# Exploring an antibody interface with the AMT1 carrier domain

The target is the carrier domain of AM-toxin synthetase AMT1 from Alternaria alternata: APDSVIARQLQGIWAQVLHVDPLAIGMDDSFFALGGDSIAAIRLVREARQTFSIGLTVADIFSFPSLGALAAIAKVIP

The starting binder is an antibody Fv: VH: EVQLVESGGGLVQPGGSLRLSCVASGLTLDNNDISWVRQAPGKGLEWVSAILGGAGSTYYSDSVKGRFTISRDSSMNTLYLQMDSLRVEDTAVYFCARRVWYVDDTSPREFNSFAYWGQGTLVTVSS VL: QSVVTQPPSVSAAPGQKVTISCSGGSFDSDDYYVSWYQQLPGTAPKLLIYDSSKRASGIPDRFSGSKSGTSATLDITGLQTGDEADYYCGTGDISTVRYVFGGGTKLTVL

In silico complex, binder last:
Amino acid sequence: APDSVIARQLQGIWAQVLHVDPLAIGMDDSFFALGGDSIAAIRLVREARQTFSIGLTVADIFSFPSLGALAAIAKVIP
Amino acid sequence: EVQLVESGGGLVQPGGSLRLSCVASGLTLDNNDISWVRQAPGKGLEWVSAILGGAGSTYYSDSVKGRFTISRDSSMNTLYLQMDSLRVEDTAVYFCARRVWYVDDTSPREFNSFAYWGQGTLVTVSS
Amino acid sequence: QSVVTQPPSVSAAPGQKVTISCSGGSFDSDDYYVSWYQQLPGTAPKLLIYDSSKRASGIPDRFSGSKSGTSATLDITGLQTGDEADYYCGTGDISTVRYVFGGGTKLTVL
């Protein structure tokens, strides 16, 4: 289960982008093992920025592909 | 240093099959978007097919869809293009090329380009 | 089904400037970005410009790009005989994997 606000927000976005149940997404699950690709990653970046003002890049997702790791490096844009 | 080396080109008759290979070094195919781009003799560049990093979603131009299959072997770090039902108009030099995606930190937009190219392998389809 | 158009050829003398154009019906959208590629005879293409105006690593500043309205341009100043090549523009949008190249422009340095 997500243990931060950002992790819960990203969990919701992952579920939307990947078309999976948010409750099936754990902190150690890989975006790519759940079926994500570069296009899904672009959609994640846009949704995170638009909905929650979270700044991420596609490169961030490839470098930190688990929910927990990605949440740890994500930052809210002022 | 990124290197992409294509092989497997040759002479084949119409209706035949051929498999191209692209061996990558300096990058991991699982984490990168790679395309095949071809160039018929004396003609321009044409995007043919792509496989995306991560789950490995595949895409094809309308001219090859249903006849060509792109795939990769993660253990060999090698990209393949299986070409079936070949036609004379498939005659071309085939390049593998890495597509790089960018996100501009001053505005919410993404853009992409083919930053790295192999040297190409020639496929000739002729009776 | 975007069509991307380039003039088939351009020429200029050594030391001069040349402009190569690239136009497409979707280029007036802020969502479209143009790249430029150089292909020397018998070689693979090389990226010159990405994001319409940014130079790739190692590309001298006499190569520059811009985009306005439905058109993108590649400017080459201080022409050298080694610049004689085919030049391609290319584009893909943020929602598609597909990529479209222009038909190419042959630059002759006279």

The site includes the target's helical residues Phe32, Ser38, Ile39, Ile42, Val45, Arg46, Arg49, Val58, Ala59 and Phe62, and loop residues Gly35, Gly36, Asp37, Leu56 and Thr57. Numbering runs sequentially along each chain, without an antibody numbering scheme.

Every structure here is predicted, and every binding verdict is computed from those structures rather than measured. Each round modifies the best design so far and is compared with it.

## Round 1: heavy-chain Leu52→Glu

Heavy-chain Leu52, in CDR-H2, rests against the target's Asp37 and Ile39. Does glutamate improve binding, or is it a liability?

It is a large predicted liability, leaving no reliable bound model. A negative charge probably suits neither the acidic Asp37 nor the hydrophobic Ile39. Leucine stays.

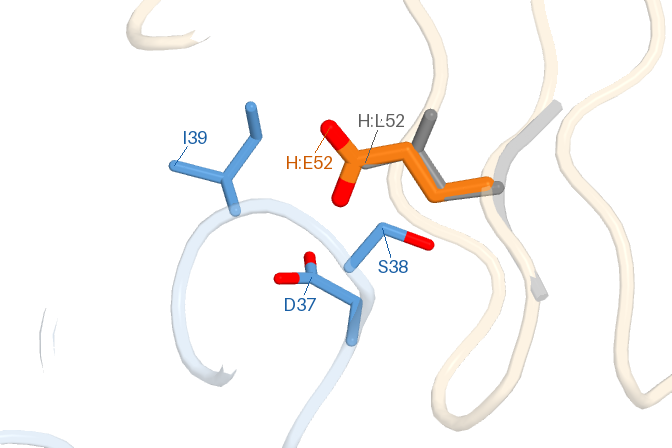
Heavy-chain Leu52→Glu on the earlier pose near target Asp37, Ser38 and Ile39, with old side chains gray, new ones orange and target residues blue. Dashes in these pictures mark polar contacts in a single prediction; the text goes by what most predictions agree on, which may be fewer bonds.

## Round 2: heavy-chain Gly54→Ile and Glu110→Val

Heavy-chain Gly54 grazes the target's Phe32, Gly36 and Phe62, while Glu110, in CDR-H3, lies against target Ile42 and forms a salt bridge with Arg46. What verdict would you give this pair?

Strongly unfavourable: predicted binding falls, and the pose becomes uncertain. Crowding at the former glycine or loss of the salt bridge could be responsible.

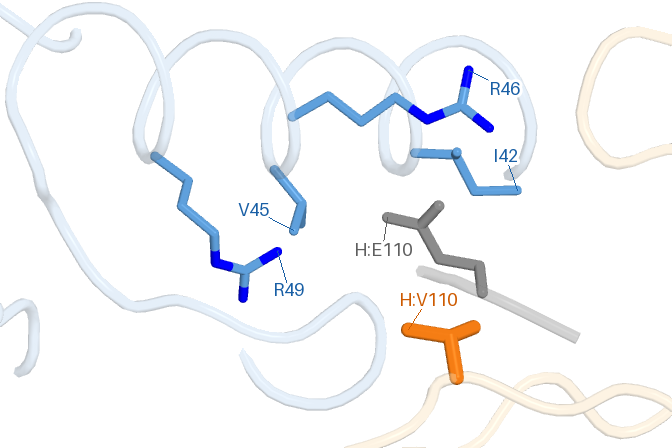
Heavy-chain Glu110→Val on the earlier pose, with target Ile42, Val45, Arg46 and Arg49.

## Round 3: heavy-chain Asp33→Val

Heavy-chain Asp33, in CDR-H1, hydrogen-bonds to the target's Ser38. Is valine likely to harm binding?

Yes, the predicted harm is severe, and no convincing complex emerges. Valine's side chain cannot accept a hydrogen bond, which may explain the loss.

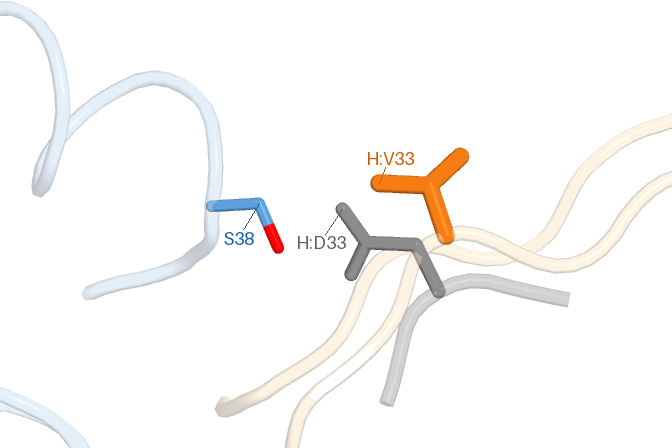
Heavy-chain Asp33→Val beside target Ser38.

## Round 4: heavy-chain Gly53→Ala and Val103→Ala

Heavy-chain Gly53 brushes the target's Gly36, Asp37, Ser38 and Phe62; Val103 has no stable contact. What effect would you expect from two alanines?

They are expected to enhance binding, and both carry forward. Heavy-chain Ala53 nestles against target Phe32 and Phe62, and Ala103 meets Thr57. The pose shifts: heavy-chain Ala55 loses its backbone hydrogen bond to target Gly36, while Glu110 settles against target Thr57 and Val58, hydrogen-bonding to the latter's backbone. A methyl group plausibly suits those aromatic rings, but neither substitution earns the credit alone.

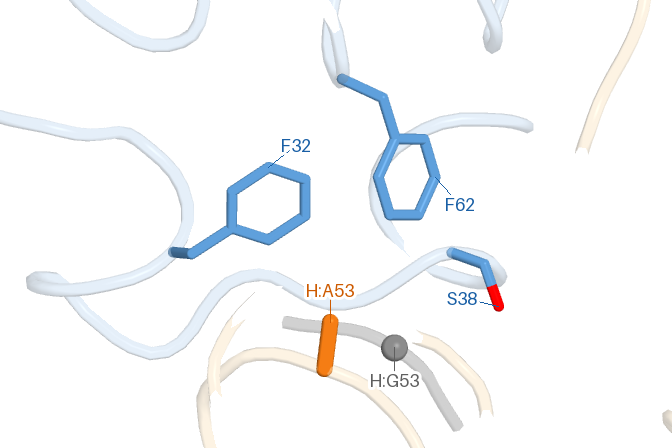
Heavy-chain Gly53→Ala with target Phe32, Ser38 and Phe62.

## Round 5: heavy-chain Ala55→Ser and Phe111→Trp

Heavy-chain Ala55 sits against the target's Gly35, and Phe111 makes no lasting contact. Do these substitutions help or hinder?

They hinder predicted binding and are set aside. Heavy-chain Ser55 hydrogen-bonds to target Gly36 and Asp37, while Trp111 reaches Ser38 and Ile42. However, the pose moves, bringing heavy-chain Pro108 onto target Ile42 and separating heavy-chain Glu110 from target Thr57 and Val58. That loss may outweigh the gains.

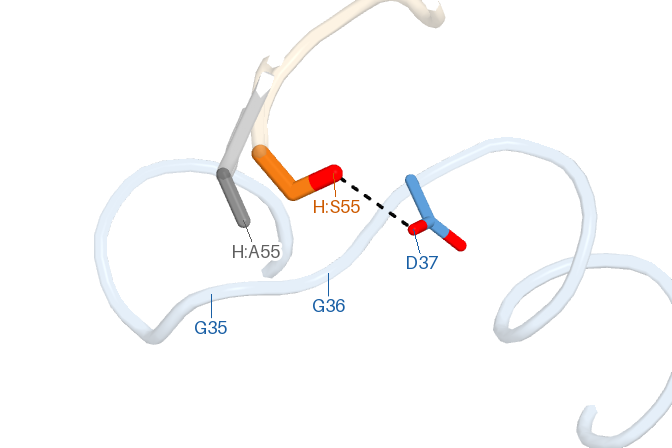
Heavy-chain Ala55→Ser with target Gly35, Gly36 and Asp37.

## Round 6: heavy-chain Tyr59→Met

Heavy-chain Tyr59, in CDR-H2, leans on the target's Ile39. How would you judge methionine here?

Unfavourably: modelled binding goes down, so tyrosine stays. Methionine only skims target Ile39, suggesting that its flexible chain covers this residue less well than the ring does.

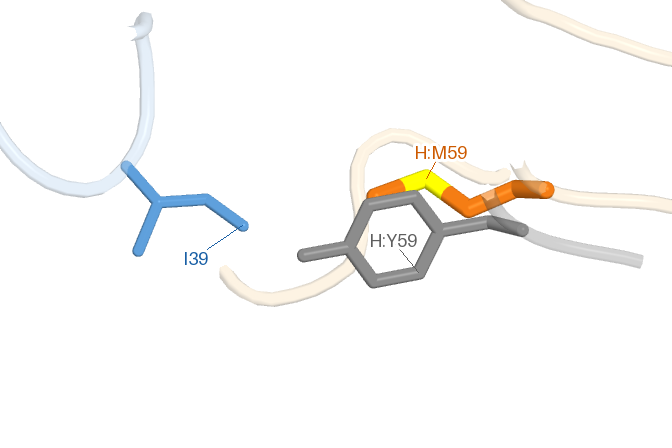
Heavy-chain Tyr59→Met beside target Ile39.

## Round 7: heavy-chain Asp33→Glu and Tyr59→Phe, light-chain Ile94→Leu

Heavy-chain Asp33 bonds to the target's Ser38, and Tyr59 contacts Ile39. Light-chain Ile94, in CDR-L3, lightly touches target Ile42 and Arg46. Are these conservative substitutions likely to be harmful?

Yes, very harmful in the prediction, with no dependable pose. Glutamate's extra length may misplace the hydrogen bond, although either companion could contribute.

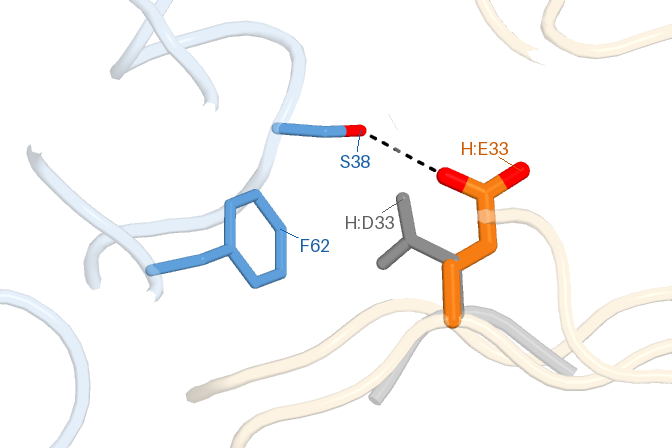
Heavy-chain Asp33→Glu with target Ser38 and Phe62.

## Round 8: heavy-chain Ala55→Ser, Tyr102→Phe and Asp105→Leu

Heavy-chain Ala55 contacts the target's Gly35, Tyr102 grazes Ala59, and Asp105 has no regular partner. What is the expected effect?

Binding is expected to improve, and all three are kept. Heavy-chain Ser55 makes a backbone-to-backbone hydrogen bond with target Gly36, and both touches and hydrogen-bonds to Asp37. Heavy-chain Phe102 still grazes target Ala59, Leu105 remains unengaged, and Leu52 releases target Ile39. Serine's bonds are a plausible benefit, this time with heavy-chain Glu110 undisturbed, but its contribution is not isolated.

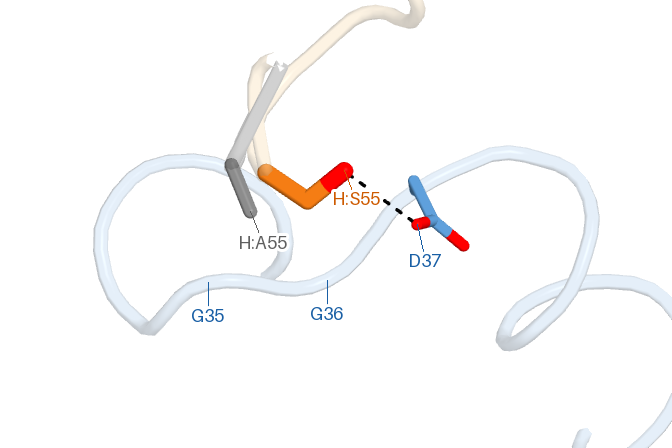
Heavy-chain Ala55→Ser alongside target Gly35, Gly36 and Asp37.

## Round 9: heavy-chain Asp33→Tyr

Heavy-chain Asp33 still bonds to the target's Ser38. Is tyrosine an asset or a liability?

A major predicted liability, with no trustworthy placement on the target. Tyrosine can hydrogen-bond, but its hydroxyl lies much farther out, suggesting that reach and size matter here.

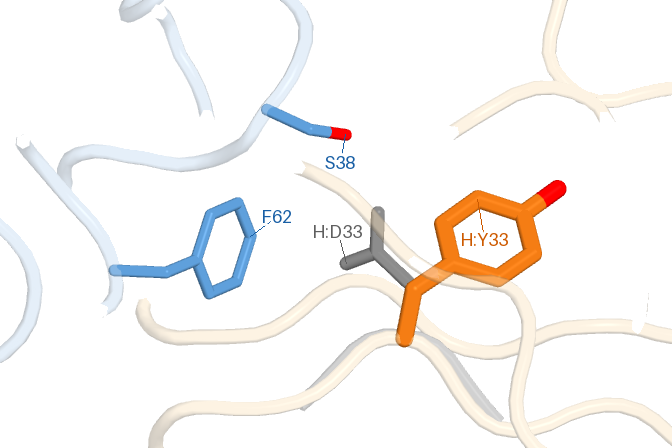
Heavy-chain Asp33→Tyr on the earlier pose, with target Ser38 and Phe62.

## Round 10: heavy-chain Leu52→Ile, Ser55→Asp and Ser57→Arg

All three heavy-chain residues meet the target's Asp37: Leu52 by packing, Ser55 by packing and hydrogen bonding, and Ser57 only faintly. What is your verdict?

The prediction is strongly unfavourable, and the binder finds no clear pose. Heavy-chain Asp55 may repel target Asp37, though the branched isoleucine or long arginine could also fit poorly.

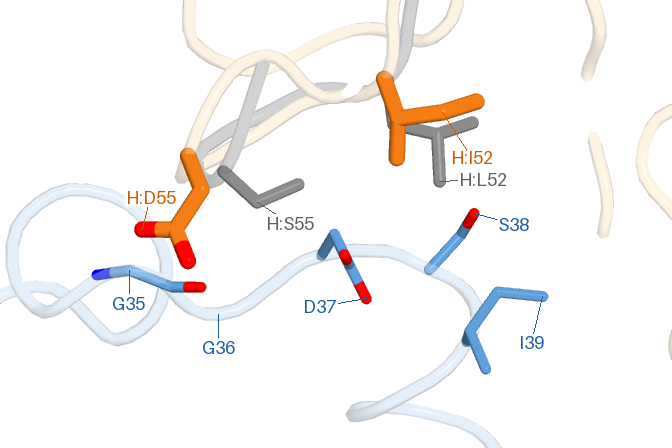
Heavy-chain Ser55→Asp and Leu52→Ile on the earlier pose, with target Gly35 through Ile39.

## Round 11: heavy-chain Asp33→Leu, Ser55→Tyr and Trp101→Tyr

Heavy-chain Asp33 bonds to the target's Ser38, and Ser55 to Gly36 and Asp37. Heavy-chain Trp101, in CDR-H3, spans target Ser38, Ile42, Val58 and Phe62. Is this combination likely to hurt?

Yes, predicted binding drops steeply, and the complex cannot be modelled with confidence. Changing two small polar residues while shrinking a broad ring probably disturbs several contacts at once.

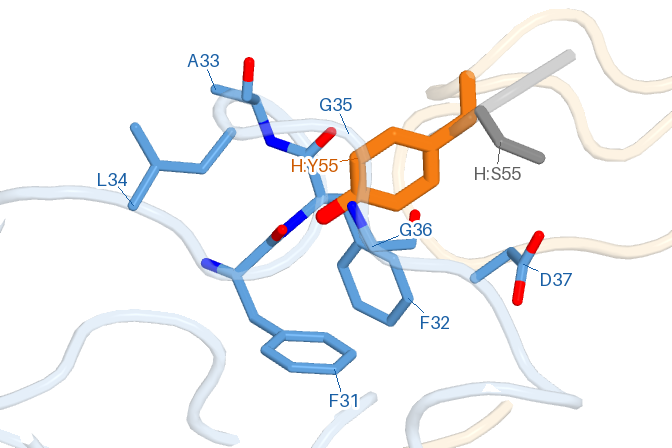
Heavy-chain Ser55→Tyr on the earlier pose, with target Phe31 through Asp37.

## Round 12: light-chain Tyr33→Phe

Light-chain Tyr33, in CDR-L1, has no persistent contact with the target. What would you expect from removing its hydroxyl?

It is expected to strengthen binding, and this becomes the best design so far. Phenylalanine makes no stable contact either, so the contacts do not explain the gain.

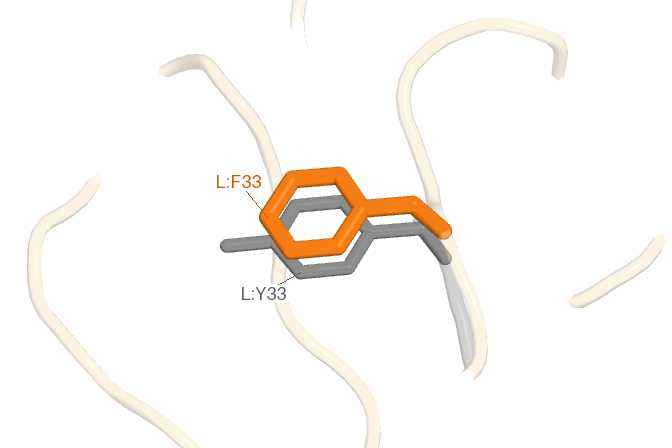
Light-chain Tyr33→Phe, with no target residue close enough to draw.

## Round 13: heavy-chain Phe111→Trp, light-chain Asp30→Ile

Neither heavy-chain Phe111, in CDR-H3, nor light-chain Asp30, in CDR-L1, engages the target consistently. Does replacing them improve binding or impair it?

It greatly impairs predicted binding. Neither replacement engages the target, and heavy-chain Ala103 gains contact with target Thr57, leaving the decline unexplained.

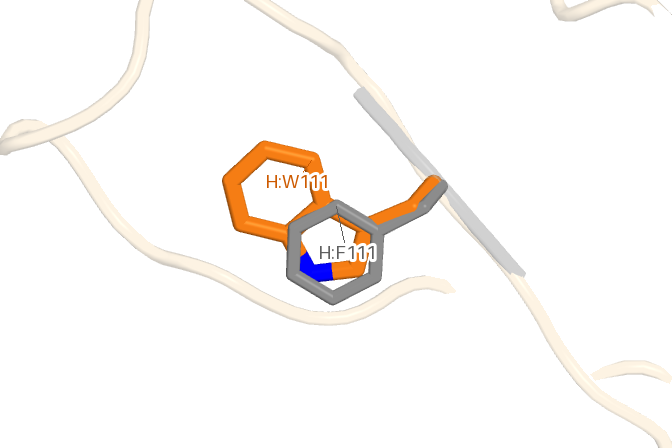
Heavy-chain Phe111→Trp, with no target residue within drawing range.

## Round 14: heavy-chain Phe111→Trp, light-chain Gly92→Ala

Light-chain Gly92, in CDR-L3, lacks a stable target contact, as does heavy-chain Phe111. How would you rate enlarging both?

Very unfavourably: computed binding falls sharply. Neither new residue finds a target partner. Heavy-chain Ala103 gains target Thr57, but heavy-chain Ala53 loses target Phe32, hinting at an indirect disturbance.

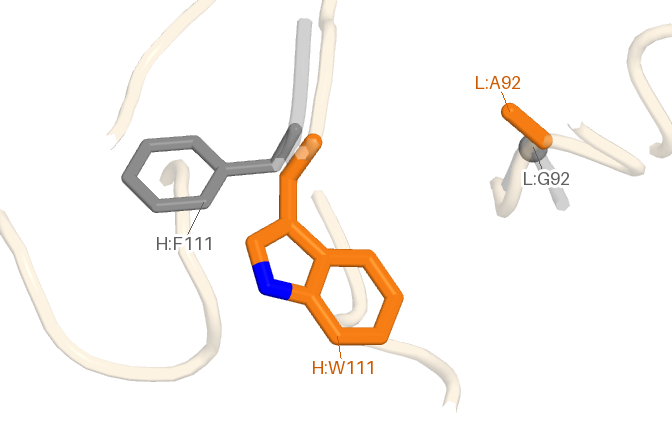
Heavy-chain Phe111→Trp and light-chain Gly92→Ala, with no target residue near enough to show.

## Round 15: heavy-chain Arg109→Ser and Phe111→Trp

Both heavy-chain residues sit in CDR-H3 without a lasting hold on the target. Is this pair likely to be harmful?

Yes, the predicted loss is large. Neither replacement makes a lasting contact, so the interface offers no explanation.

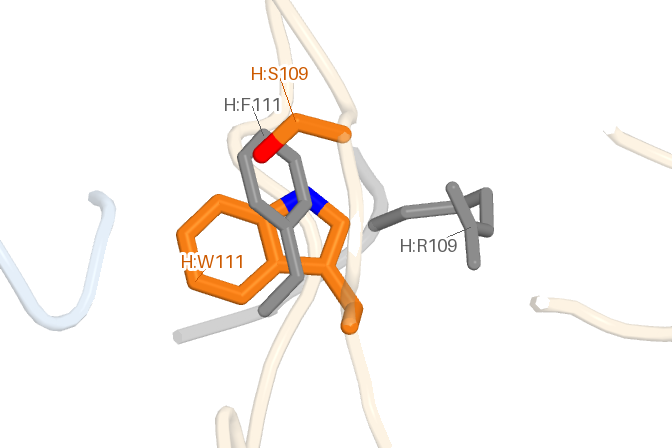
Heavy-chain Phe111→Trp and Arg109→Ser, with no target residue close enough to appear.

## Round 16: heavy-chain Phe111→Trp and Asn112→Gly, light-chain Asp30→Ile

None of these binder residues contacts the target reliably. What effect would you anticipate?

Binding is expected to diminish greatly. The replacements remain unengaged. Heavy-chain Trp101 gains target Ala59 and heavy-chain Pro108 gains target Val45, but heavy-chain Glu110 loses its hold on target Thr57 and Val58. CDR-H3 may be rearranging unfavourably.

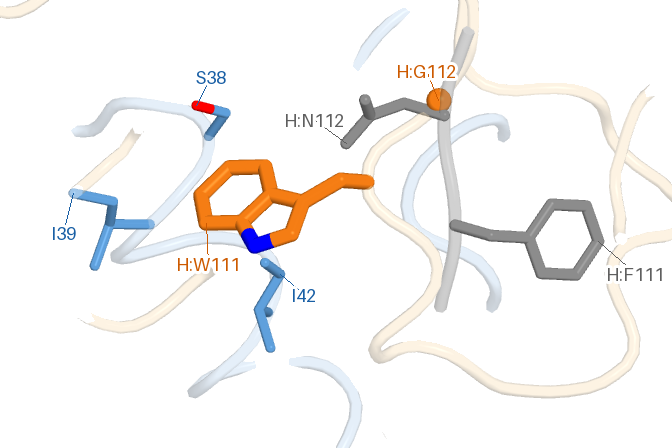
Heavy-chain Phe111→Trp and Asn112→Gly, with the old binder laid onto the new pose near target Ser38, Ile39 and Ile42.

## Round 17: heavy-chain Phe111→Trp

Heavy-chain Phe111, still without a regular target partner, now changes alone. Is tryptophan a benefit or a liability?

A large predicted liability. It makes no stable contact, although heavy-chain Ala103 gains target Thr57 and heavy-chain Leu105 gains target Leu56 and Thr57. These gains cannot explain the decline; perhaps the larger ring strains the binder's own packing. Tryptophan alone could therefore account for the earlier losses involving it.

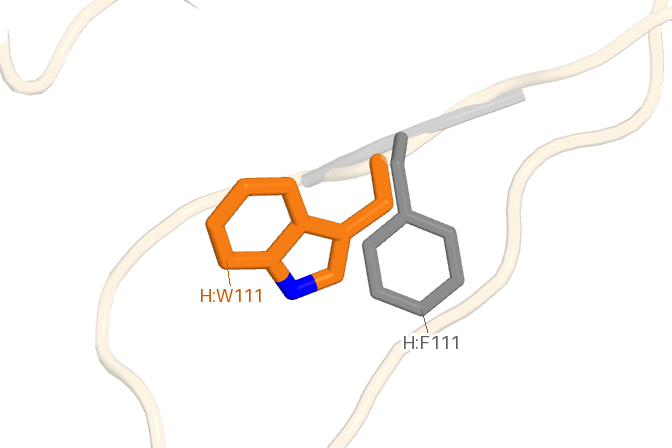
Heavy-chain Phe111→Trp, with no target residue near enough to draw.

## Round 18: heavy-chain Ala103→Val and Phe114→Lys, light-chain Val34→Leu

Heavy-chain Ala103 brushes the target's Thr57 and Ala59. Heavy-chain Phe114 and light-chain Val34 have no persistent target contacts. What verdict would you give?

Strongly unfavourable for predicted binding. None of the replacements engages the target, and the pose shifts. Heavy-chain Ala53 leaves target Phe32, and heavy-chain Ser55 trades target Asp37 for Gly35. New hydrogen bonds, from heavy-chain Ser57 to target Asp37 and from the backbone of light-chain Asp30 to target Arg46, apparently fail to compensate.

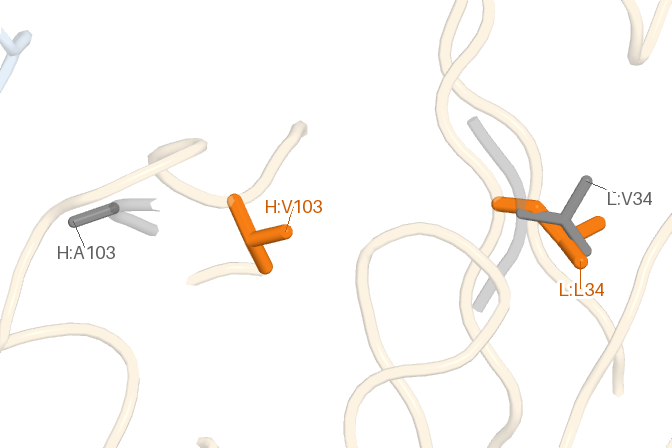
Heavy-chain Ala103→Val and light-chain Val34→Leu, with the old binder laid onto the new pose and no target residue close enough to draw.

## The resulting design and what the predictions favor

The best design overall comes from round 12: VH: EVQLVESGGGLVQPGGSLRLSCVASGLTLDNNDISWVRQAPGKGLEWVSAILAGSGSTYYSDSVKGRFTISRDSSMNTLYLQMDSLRVEDTAVYFCARRVWFADLTSPREFNSFAYWGQGTLVTVSS VL: QSVVTQPPSVSAAPGQKVTISCSGGSFDSDDYFVSWYQQLPGTAPKLLIYDSSKRASGIPDRFSGSKSGTSATLDITGLQTGDEADYYCGTGDISTVRYVFGGGTKLTVL

It carries heavy-chain Gly53→Ala, Ala55→Ser, Tyr102→Phe, Val103→Ala and Asp105→Leu, plus light-chain Tyr33→Phe. Its interface is modelled confidently, and its predicted binding is far better than the starting design's.

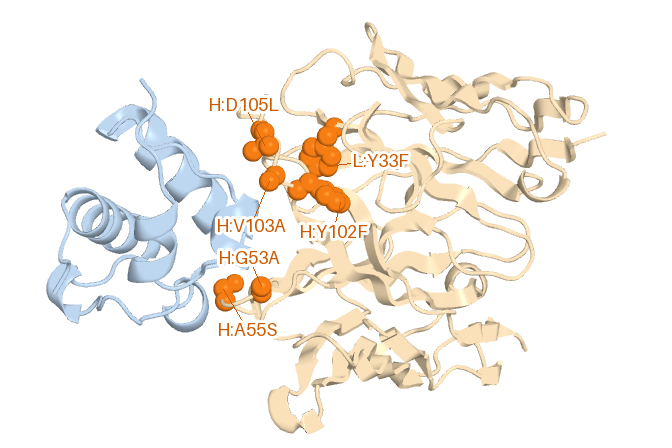
The final complex, with the target pale blue, the binder pale orange and side chains that differ from the start as orange spheres.

Around the target's Gly36, Asp37 and Ser38, the predictions favor short hydrogen-bonding residues: heavy-chain Asp33 and Ser55, with uncharged Leu52 packing alongside. Heavy-chain Glu110 supplies another polar anchor at the backbone of target Val58.

For the hydrophobic surface, they favor small heavy-chain Ala53 against target Phe32 and Phe62, and broad heavy-chain Trp101 across target Ile42, Val58 and Phe62. Light-chain Ile94 and Val97 cover target Ile42 and Ile39, respectively. Many of these preferences rest on contacts or combined substitutions. Single substitutions support tyrosine over methionine at heavy-chain 59 and phenylalanine over tyrosine at light-chain 33.

The predictions argue against replacing heavy-chain Asp33, adding negative charge beside target Asp37, enlarging heavy-chain Phe111 to tryptophan, or trading heavy-chain Glu110's hold on the target for contacts elsewhere.